The target was a putative MobA-like protein from Beggiatoa.

Target sequence: MHITGILLAAGQSQRFGSPKLRHILPQQQLPLILASAQILQPWVKQLLVVVRPDDIELQRLLTIAGYTYVICEASTLGMGHSLACGVQASATADAWLVALADMPFIQAQTIQRLVTHLENGVALVAPYYRGKRGHPVGFAHQFYTPLSQLTGDSGARAIIEAHITTLLPLHGDDKGILQDIDTIDDLPPA

Starting minibinder: MYEIDKKKKILTVTAKGKTITGSFKKPEVLGDALLAAFDFLEERGEDSIKIMQKIYKEIMEILKNQ

Co-folded model of the target and the binder:
């Protein structure tokens, strides 16, 4: 089974005050983007990082670290457009695992569980922590058309909610599925 | 050609008789050091992608062993 990881990295860093995805996480000793990619890479057949056309330095870091990226011209229009770009660039995938680049704390075990369920034919799977749905979210190929047509800022939320009775919730204790980095104060201490 | 001082955590890159150094002692500046070395090599017509990928792997290995 060909599972493609899509790592959404085309967002703006305005509230962070500097290029967030290039900021070094003290414990991982890696730029935020590379820490997030590292968690996913071992579990997927392909990892595509979706980037803005103007983020040349991020593109160079991804090249240096050996990650493949997709330049999404429409990414400034919202996260839905970025996700659609990634899905369109991987149209032959049997499933997608959709992740956010500002969430570097997700446990490898969580990724492994998501991938295992996709490989077993689950159509829609997401991790849960204390009753809250987090990231990444797994989609079988039957979602290609609605994912590839996404627009707006919400990403795949409407698709997930329209298919909530199909969603397999993976309950666990990984709070990293809810932990994003939005401001410099969100960084863990060294 | 490059040299990595593991103790001082300094990257030194030499191309066409010129040299640049960058520190990776503090994690906060690693990205900037890598990008500066990349630009240095690219401006001098070197195989910047290949060289920088080697440098990156070596630095990550050094950082893992701390």
């Amino acid at each position: 089974m060909h599972i493609t990881g899509i790592l959404l990295a085309a967002g703006q860093s305005q509230r962070f005050g500097s290029p967030k995805l290039r900021h070094i996480l003290p414990q991982q000793q890696l730029p935020l983007i590379l820490a997030s990619a590292q968690i996913l890479q071992p579990w997927v057949k392909q990892l595509l990082v979706v980037v803005r056309p103007d983020d040349i330095e991020l593109q160079r870091l991804l090249t240096i670290a050996g990650y493949t990226y997709v330049i999404c011209e429409a990414s400034t229009l919202g996260m839905g457009h970025s996700l659609a770009c990634g899905v369109q660039a991987s149209a032959t995938a049997d499933a997608w695992l959709v992740a956010l680049a500002d969430m570097p704390f997700i446990q490898a075990q969580t990724i492994q569980r998501l991938v295992t369920h996709l490989e077993n034919g689950v159509a829609l799977v997401a991790p849960y922590y204390r009753g809250k749905r987090g990231h990444p979210v797994g989609f079988a190929h039957q979602f290609y058309t609605p994912l590839s047509q996404l627009t707006g800022d919400s990403g795949a939320r409407a698709i997930i909610e329209a298919h909530i009775t199909t969603l397999l919730p993976l309950h666990g204790d990984d709070k990293g599925i809810l932990q994003d980095i939005d401001t410099i104060d969100d960084l863990p201490p060294a | 050609m490059y040299e990595i001082d593991k103790k001082k955590k300094i990257l030194t890159v030499t191309a066409k008789g010129k040299t640049i150094t960058g520190s990776f002692k503090k994690p906060e500046v690693l990205g900037d050091a890598l990008l500066a070395a990349f630009d240095f090599l690219e401006e001098r017509g070197e195989d910047s992608i290949k060289i920088m990928q080697k440098i990156y792997k070596e630095i990550m290995e050094i950082l893992k062993n701390q």

Every effect described here was computed from predicted structures, and none was confirmed by experiment.

The mutant P27M/L30E/Y56R ranked far worse than the starting design. Binder P27 and L30 had rested against target I24, and binder Y56 against target L34, I64 and A65. The mutant could not be placed reliably, perhaps because two charges had entered nonpolar surroundings.

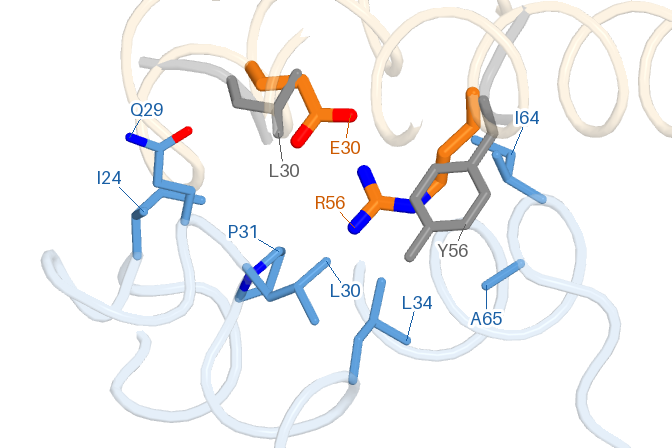
Y56R and L30E overlaid on the parent's pose near target I24, L34 and I64, with old side chains gray, new ones orange and target residues blue. Dashes in these pictures mark polar contacts in a single prediction; the text follows the consensus of the predictions, so the two can differ.

With F38D/M52I/Y56W, the modelled interface deteriorated sharply and the binder's position became uncertain. All three original side chains had met target I64. Aspartate removed an aromatic face, while isoleucine and tryptophan altered the shape, so any of them could have spoiled the fit.

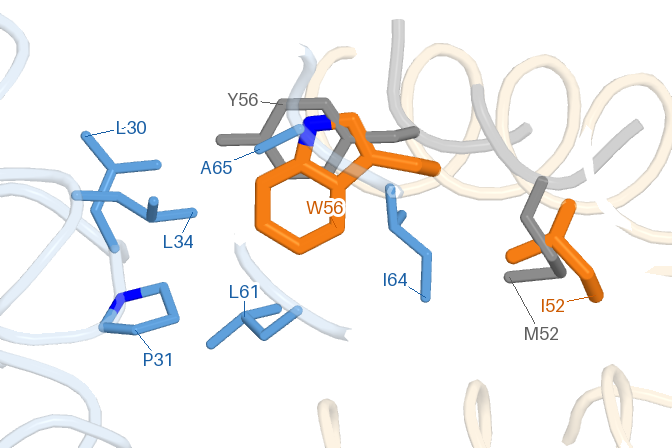
Y56W and M52I beside target L34, L61, I64 and A65.

P27L/L30M/D39H also ranked far worse, with no dependable docking. It changed both binder residues touching target I24 and removed the acid through which binder D39 formed a salt bridge to target R60. Their effects could not be separated.

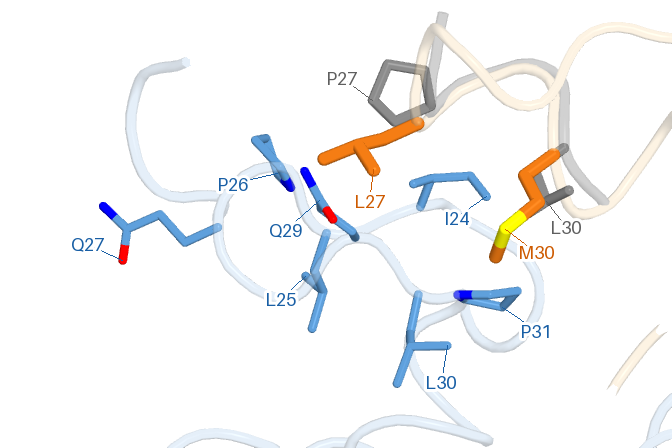
P27L and L30M near target I24, Q29 and L30.

L63R left the ranking essentially unchanged. The binder's leucine had leaned on target Q29, and arginine preserved that contact while hydrogen bonding to its backbone. The extra bond brought no evident benefit, and the parent stayed.

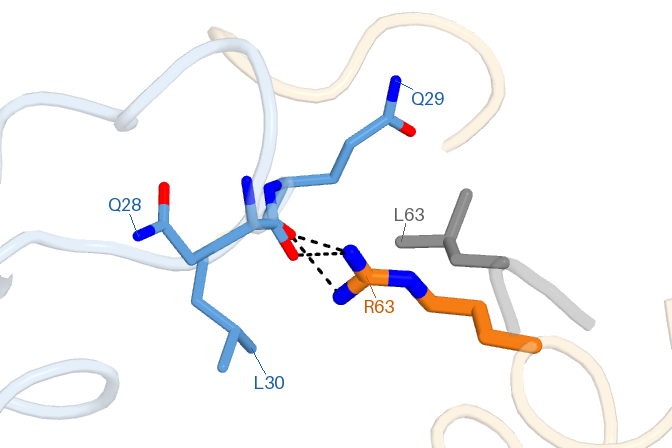
L63R beside target Q28, Q29 and L30.

The interface deteriorated badly with P27I/L35Y/I49Y, which yielded no trustworthy pose. Binder L35 had fitted among target R22, E57, R60 and L61, and binder I49 had touched target T63. Tyrosines may have been too bulky there, although the loss of P27 could also have mattered.

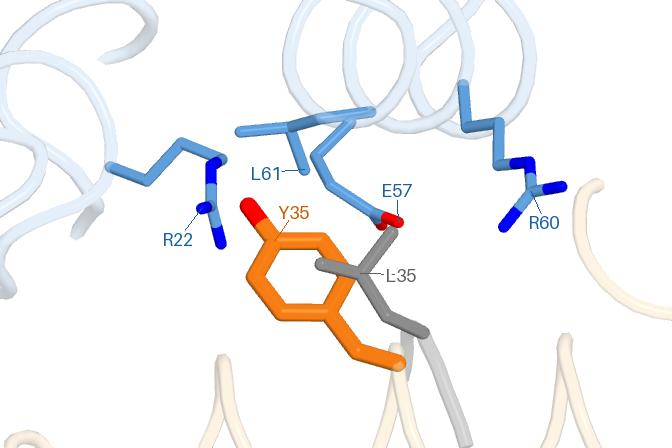
L35Y among target R22, E57, R60 and L61.

G31A ranked better and became the parent. The glycine, in the binder's first helix, had only grazed target I24 and L61, whereas alanine made proper contact with L61. Its methyl group probably filled some empty space, and alanine also generally stabilizes a helix relative to glycine.

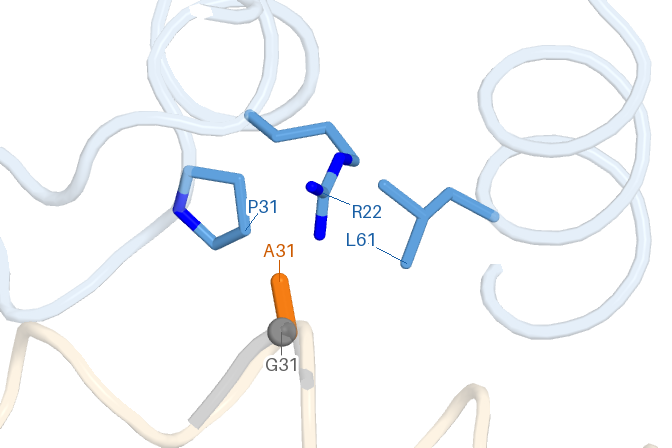
G31A near target R22, P31 and L61.

L30F/L34S/M60E ranked far below this parent and had no reliable placement. In the starting design, binder L30 had touched target I24 and binder M60 had touched target L30; binder L34 only brushed target I64. Serine and glutamate may have stripped away useful hydrophobic surface, but neither was tested alone.

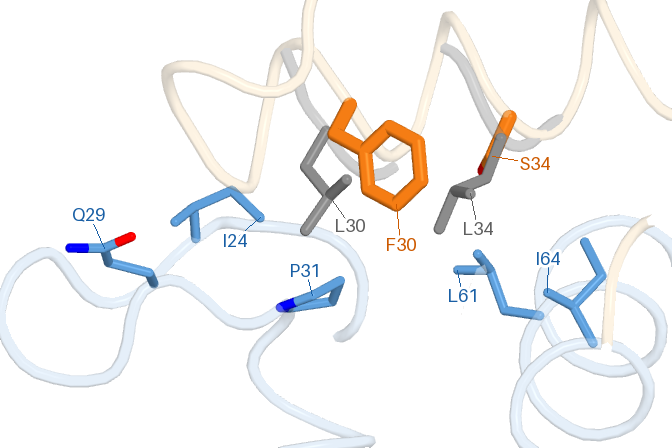
L30F and L34S overlaid on the parent's pose near target I24, Q29, L61 and I64.

P27L/L35K/Q66R produced another steep deterioration, leaving the pose unresolved. Besides replacing P27 and binder Q66, which had hydrogen bonded to target Q29, it put a lysine where binder L35 had sat near target R22 and R60. Charge repulsion was one possible cause.

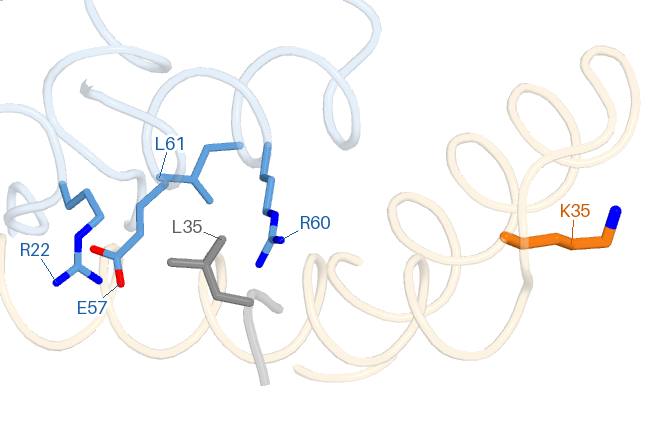
L35K overlaid on the parent's pose among target R22, E57, R60 and L61.

F38Y ranked level with the parent and was not kept. The binder's ring lay against target R60 and I64 with or without the hydroxyl, and binder L35 lost contact with target R22 at no apparent cost.

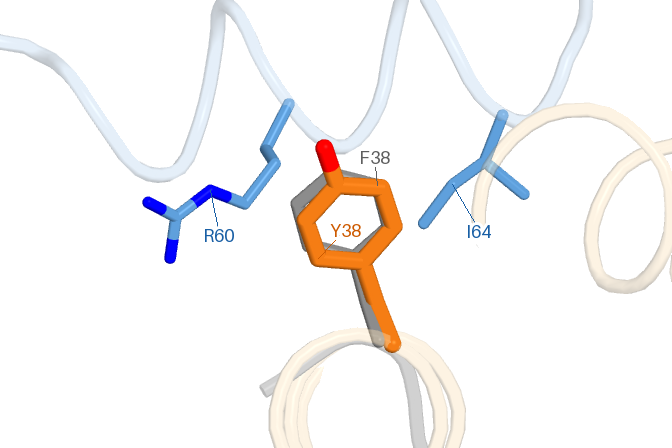
F38Y against target R60 and I64.

Y56D ranked far worse, and the binder could no longer be docked with confidence. Here a single substitution was responsible. The tyrosine on the second helix had covered target L34, I64 and A65, and a short, charged aspartate presumably could neither cover that nonpolar patch nor tolerate burial against it.

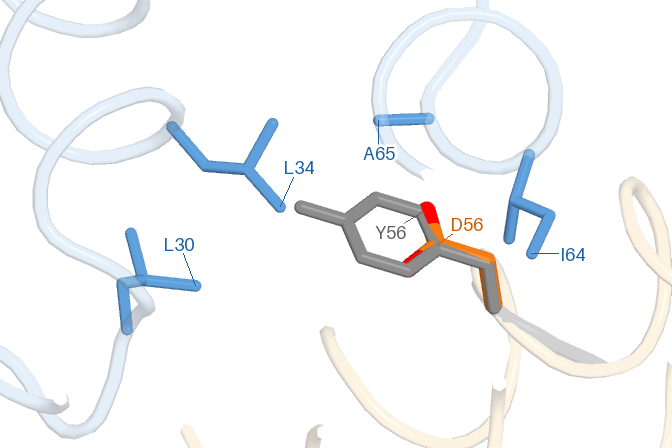
Y56D overlaid on the parent's pose near target L30, L34, I64 and A65.

For I49D/Q53M/Q66N, the modelled interface deteriorated severely and no convincing pose emerged. Binder Q53 had touched target I64 and hydrogen bonded to the backbone of target T63, a bond methionine's side chain could not reproduce. The mutant also put a charge beside T63 and shortened the binder residue that had reached target Q29.

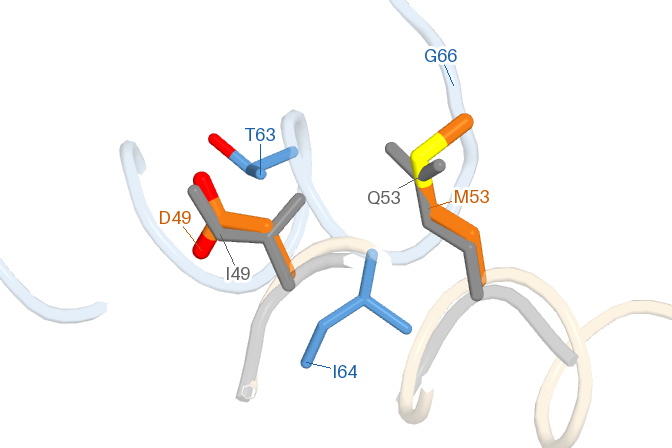
Q53M and I49D near target T63, I64 and G66.

L35Q/I49F/Q53I likewise ranked far worse, with its placement in doubt. Binder position 35 became polar beside target L61, position 49 grew beside target T63, and position 53 again lost its hydrogen bonding amide. That repeated loss suggested a role for Q53 without isolating it.

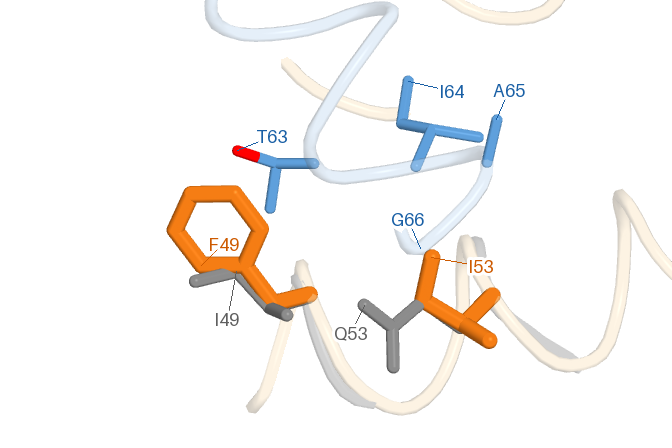
Q53I and I49F overlaid on the parent's pose near target T63, I64, A65 and G66.

F38Y/I49A/L63R improved the modelled interface and replaced the parent. Binder Y38 retained target R60 and I64, A49 largely withdrew from target T63, and R63 hydrogen bonded to both the backbone and side chain of target Q29. Elsewhere, binder L34 gained target I64 while P27 lost target I24. F38Y and L63R had each been neutral in earlier parents, so the gain could have come from I49A or from the combination.

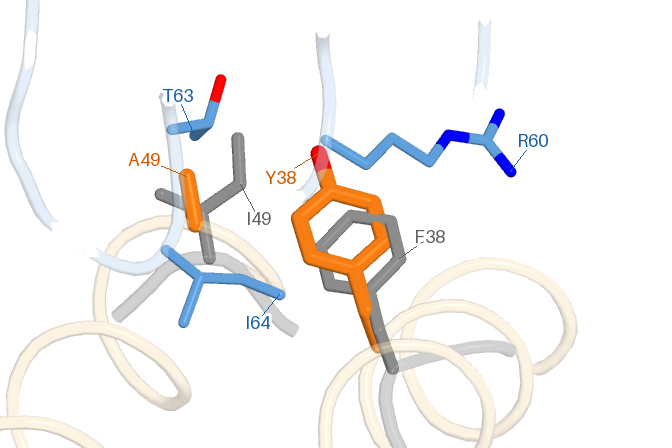
F38Y and I49A beside target R60, T63 and I64.

L30F/A33L ranked better still and was carried forward. Binder L30 had by now only skimmed target Q29, and phenylalanine lightly touched target I24, Q29, L30 and P31. Binder position 33 had no consistent target contact before or after. Binder L34 gained target L61 and Y56 gained target L30, hinting that the helices had settled differently. Evidently L30F could be accommodated, despite its earlier showing with L34S/M60E.

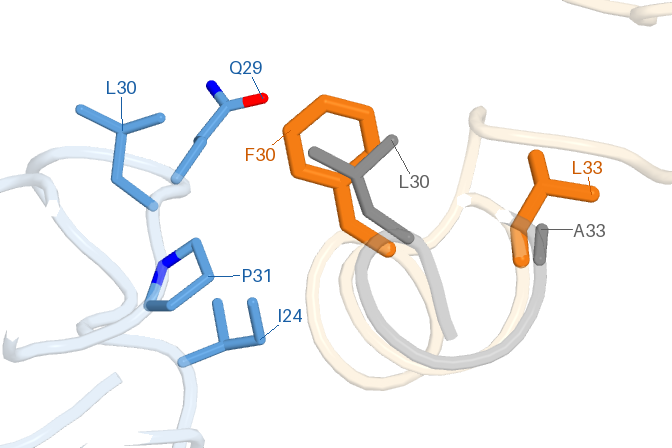
L30F and A33L with target I24, Q29, L30 and P31.

K54E made no appreciable difference to the ranking and was left behind. Neither residue engaged the target consistently, which probably explained why the charge reversal was tolerated, although binder Y56 lost its contact with target L30.

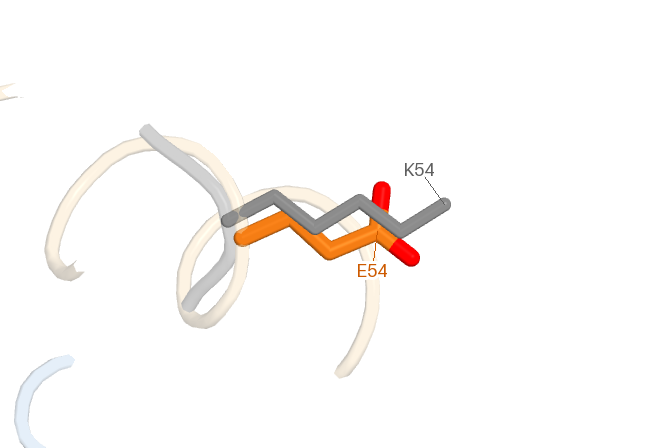
K54E, with no target residue close enough to be drawn.

F30R ranked far worse than the parent. The binder's arginine only brushed target Q29, and binder A31 and L34 lost target L61 while L35 lost target E57. New contacts from binder P27 and E28 to target I24, and from R63 to the backbone of target Q28, did not compensate. The phenylalanine may have mattered by positioning the first helix, despite its light contacts.

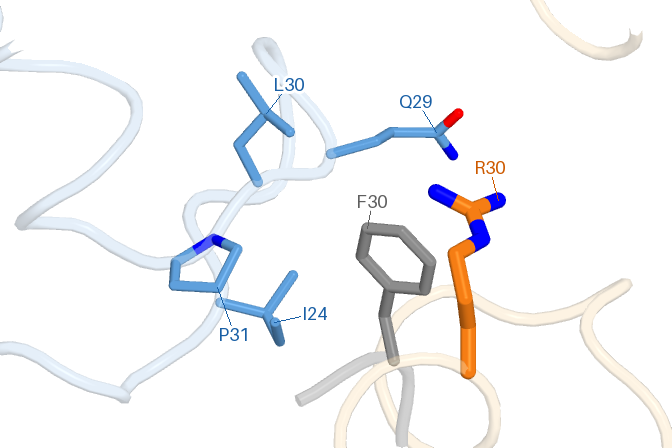
F30R near target I24, Q29, L30 and P31.

With K7E/V29Y/A31F, the modelled interface improved, and all three substitutions were kept. Binder positions 7 and 29 had no lasting target contacts in either form. Binder A31 had reached only target L61, but phenylalanine spread across target I24, L30, P31, L34 and L61. Binder P27 regained target I24 and L35 gained target R60, while binder L34 lost target L61 and Y56 lost target L30 and L34. Filling the hydrophobic hollow with F31 was the likeliest explanation, though that substitution was not tested alone.

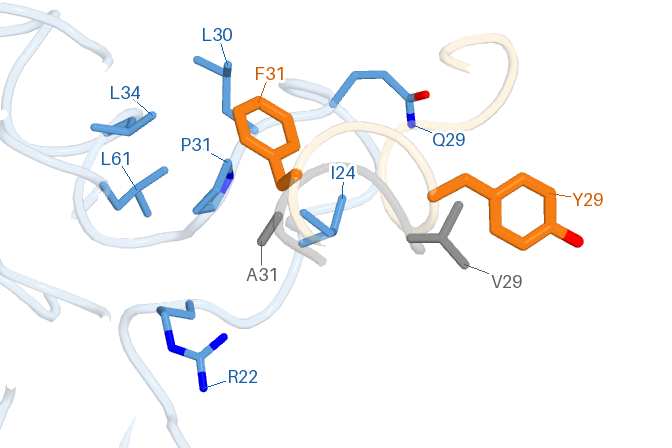
A31F and V29Y with target I24, L30, P31, L34 and L61.

This mutant, carrying K7E/V29Y/L30F/G31F/A33L/F38Y/I49A/L63R relative to the start, was the best overall. It ranked far better than the starting design, and its interface was predicted with confidence.

Final sequence: MYEIDKEKKILTVTAKGKTITGSFKKPEYFFDLLLAAYDFLEERGEDSAKIMQKIYKEIMEIRKNQ

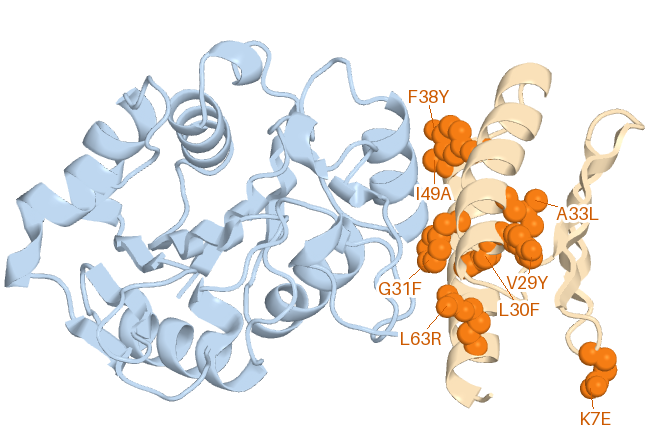
The final complex, with the target pale blue, the binder pale orange and side chains that differ from the start as orange spheres.

The predictions favored a binder that covered two neighboring hydrophobic areas. The hollow lined by target I24, L30, P31, L34 and L61 suited a large nonpolar side chain at binder position 31, flanked by P27 and L35, with phenylalanine much preferred to arginine at position 30. Target I64 was surrounded by binder L34, M52, Q53, Y56 and an aromatic residue at position 38, where phenylalanine and tyrosine both served.

Around these areas, the best design retained an acid at binder position 39 for target R60, an amide at 53 for the backbone of target T63, and an arginine at 63 for the backbone of target Q29, although none was shown to help by itself. A small residue sufficed at binder position 49. The clearest things to avoid were aspartate at binder position 56 and arginine at 30, both charges in place of aromatic rings. Every mutant that replaced P27, L35 or Q53 also ranked far worse, but always alongside other substitutions, so the case for preserving those was less certain.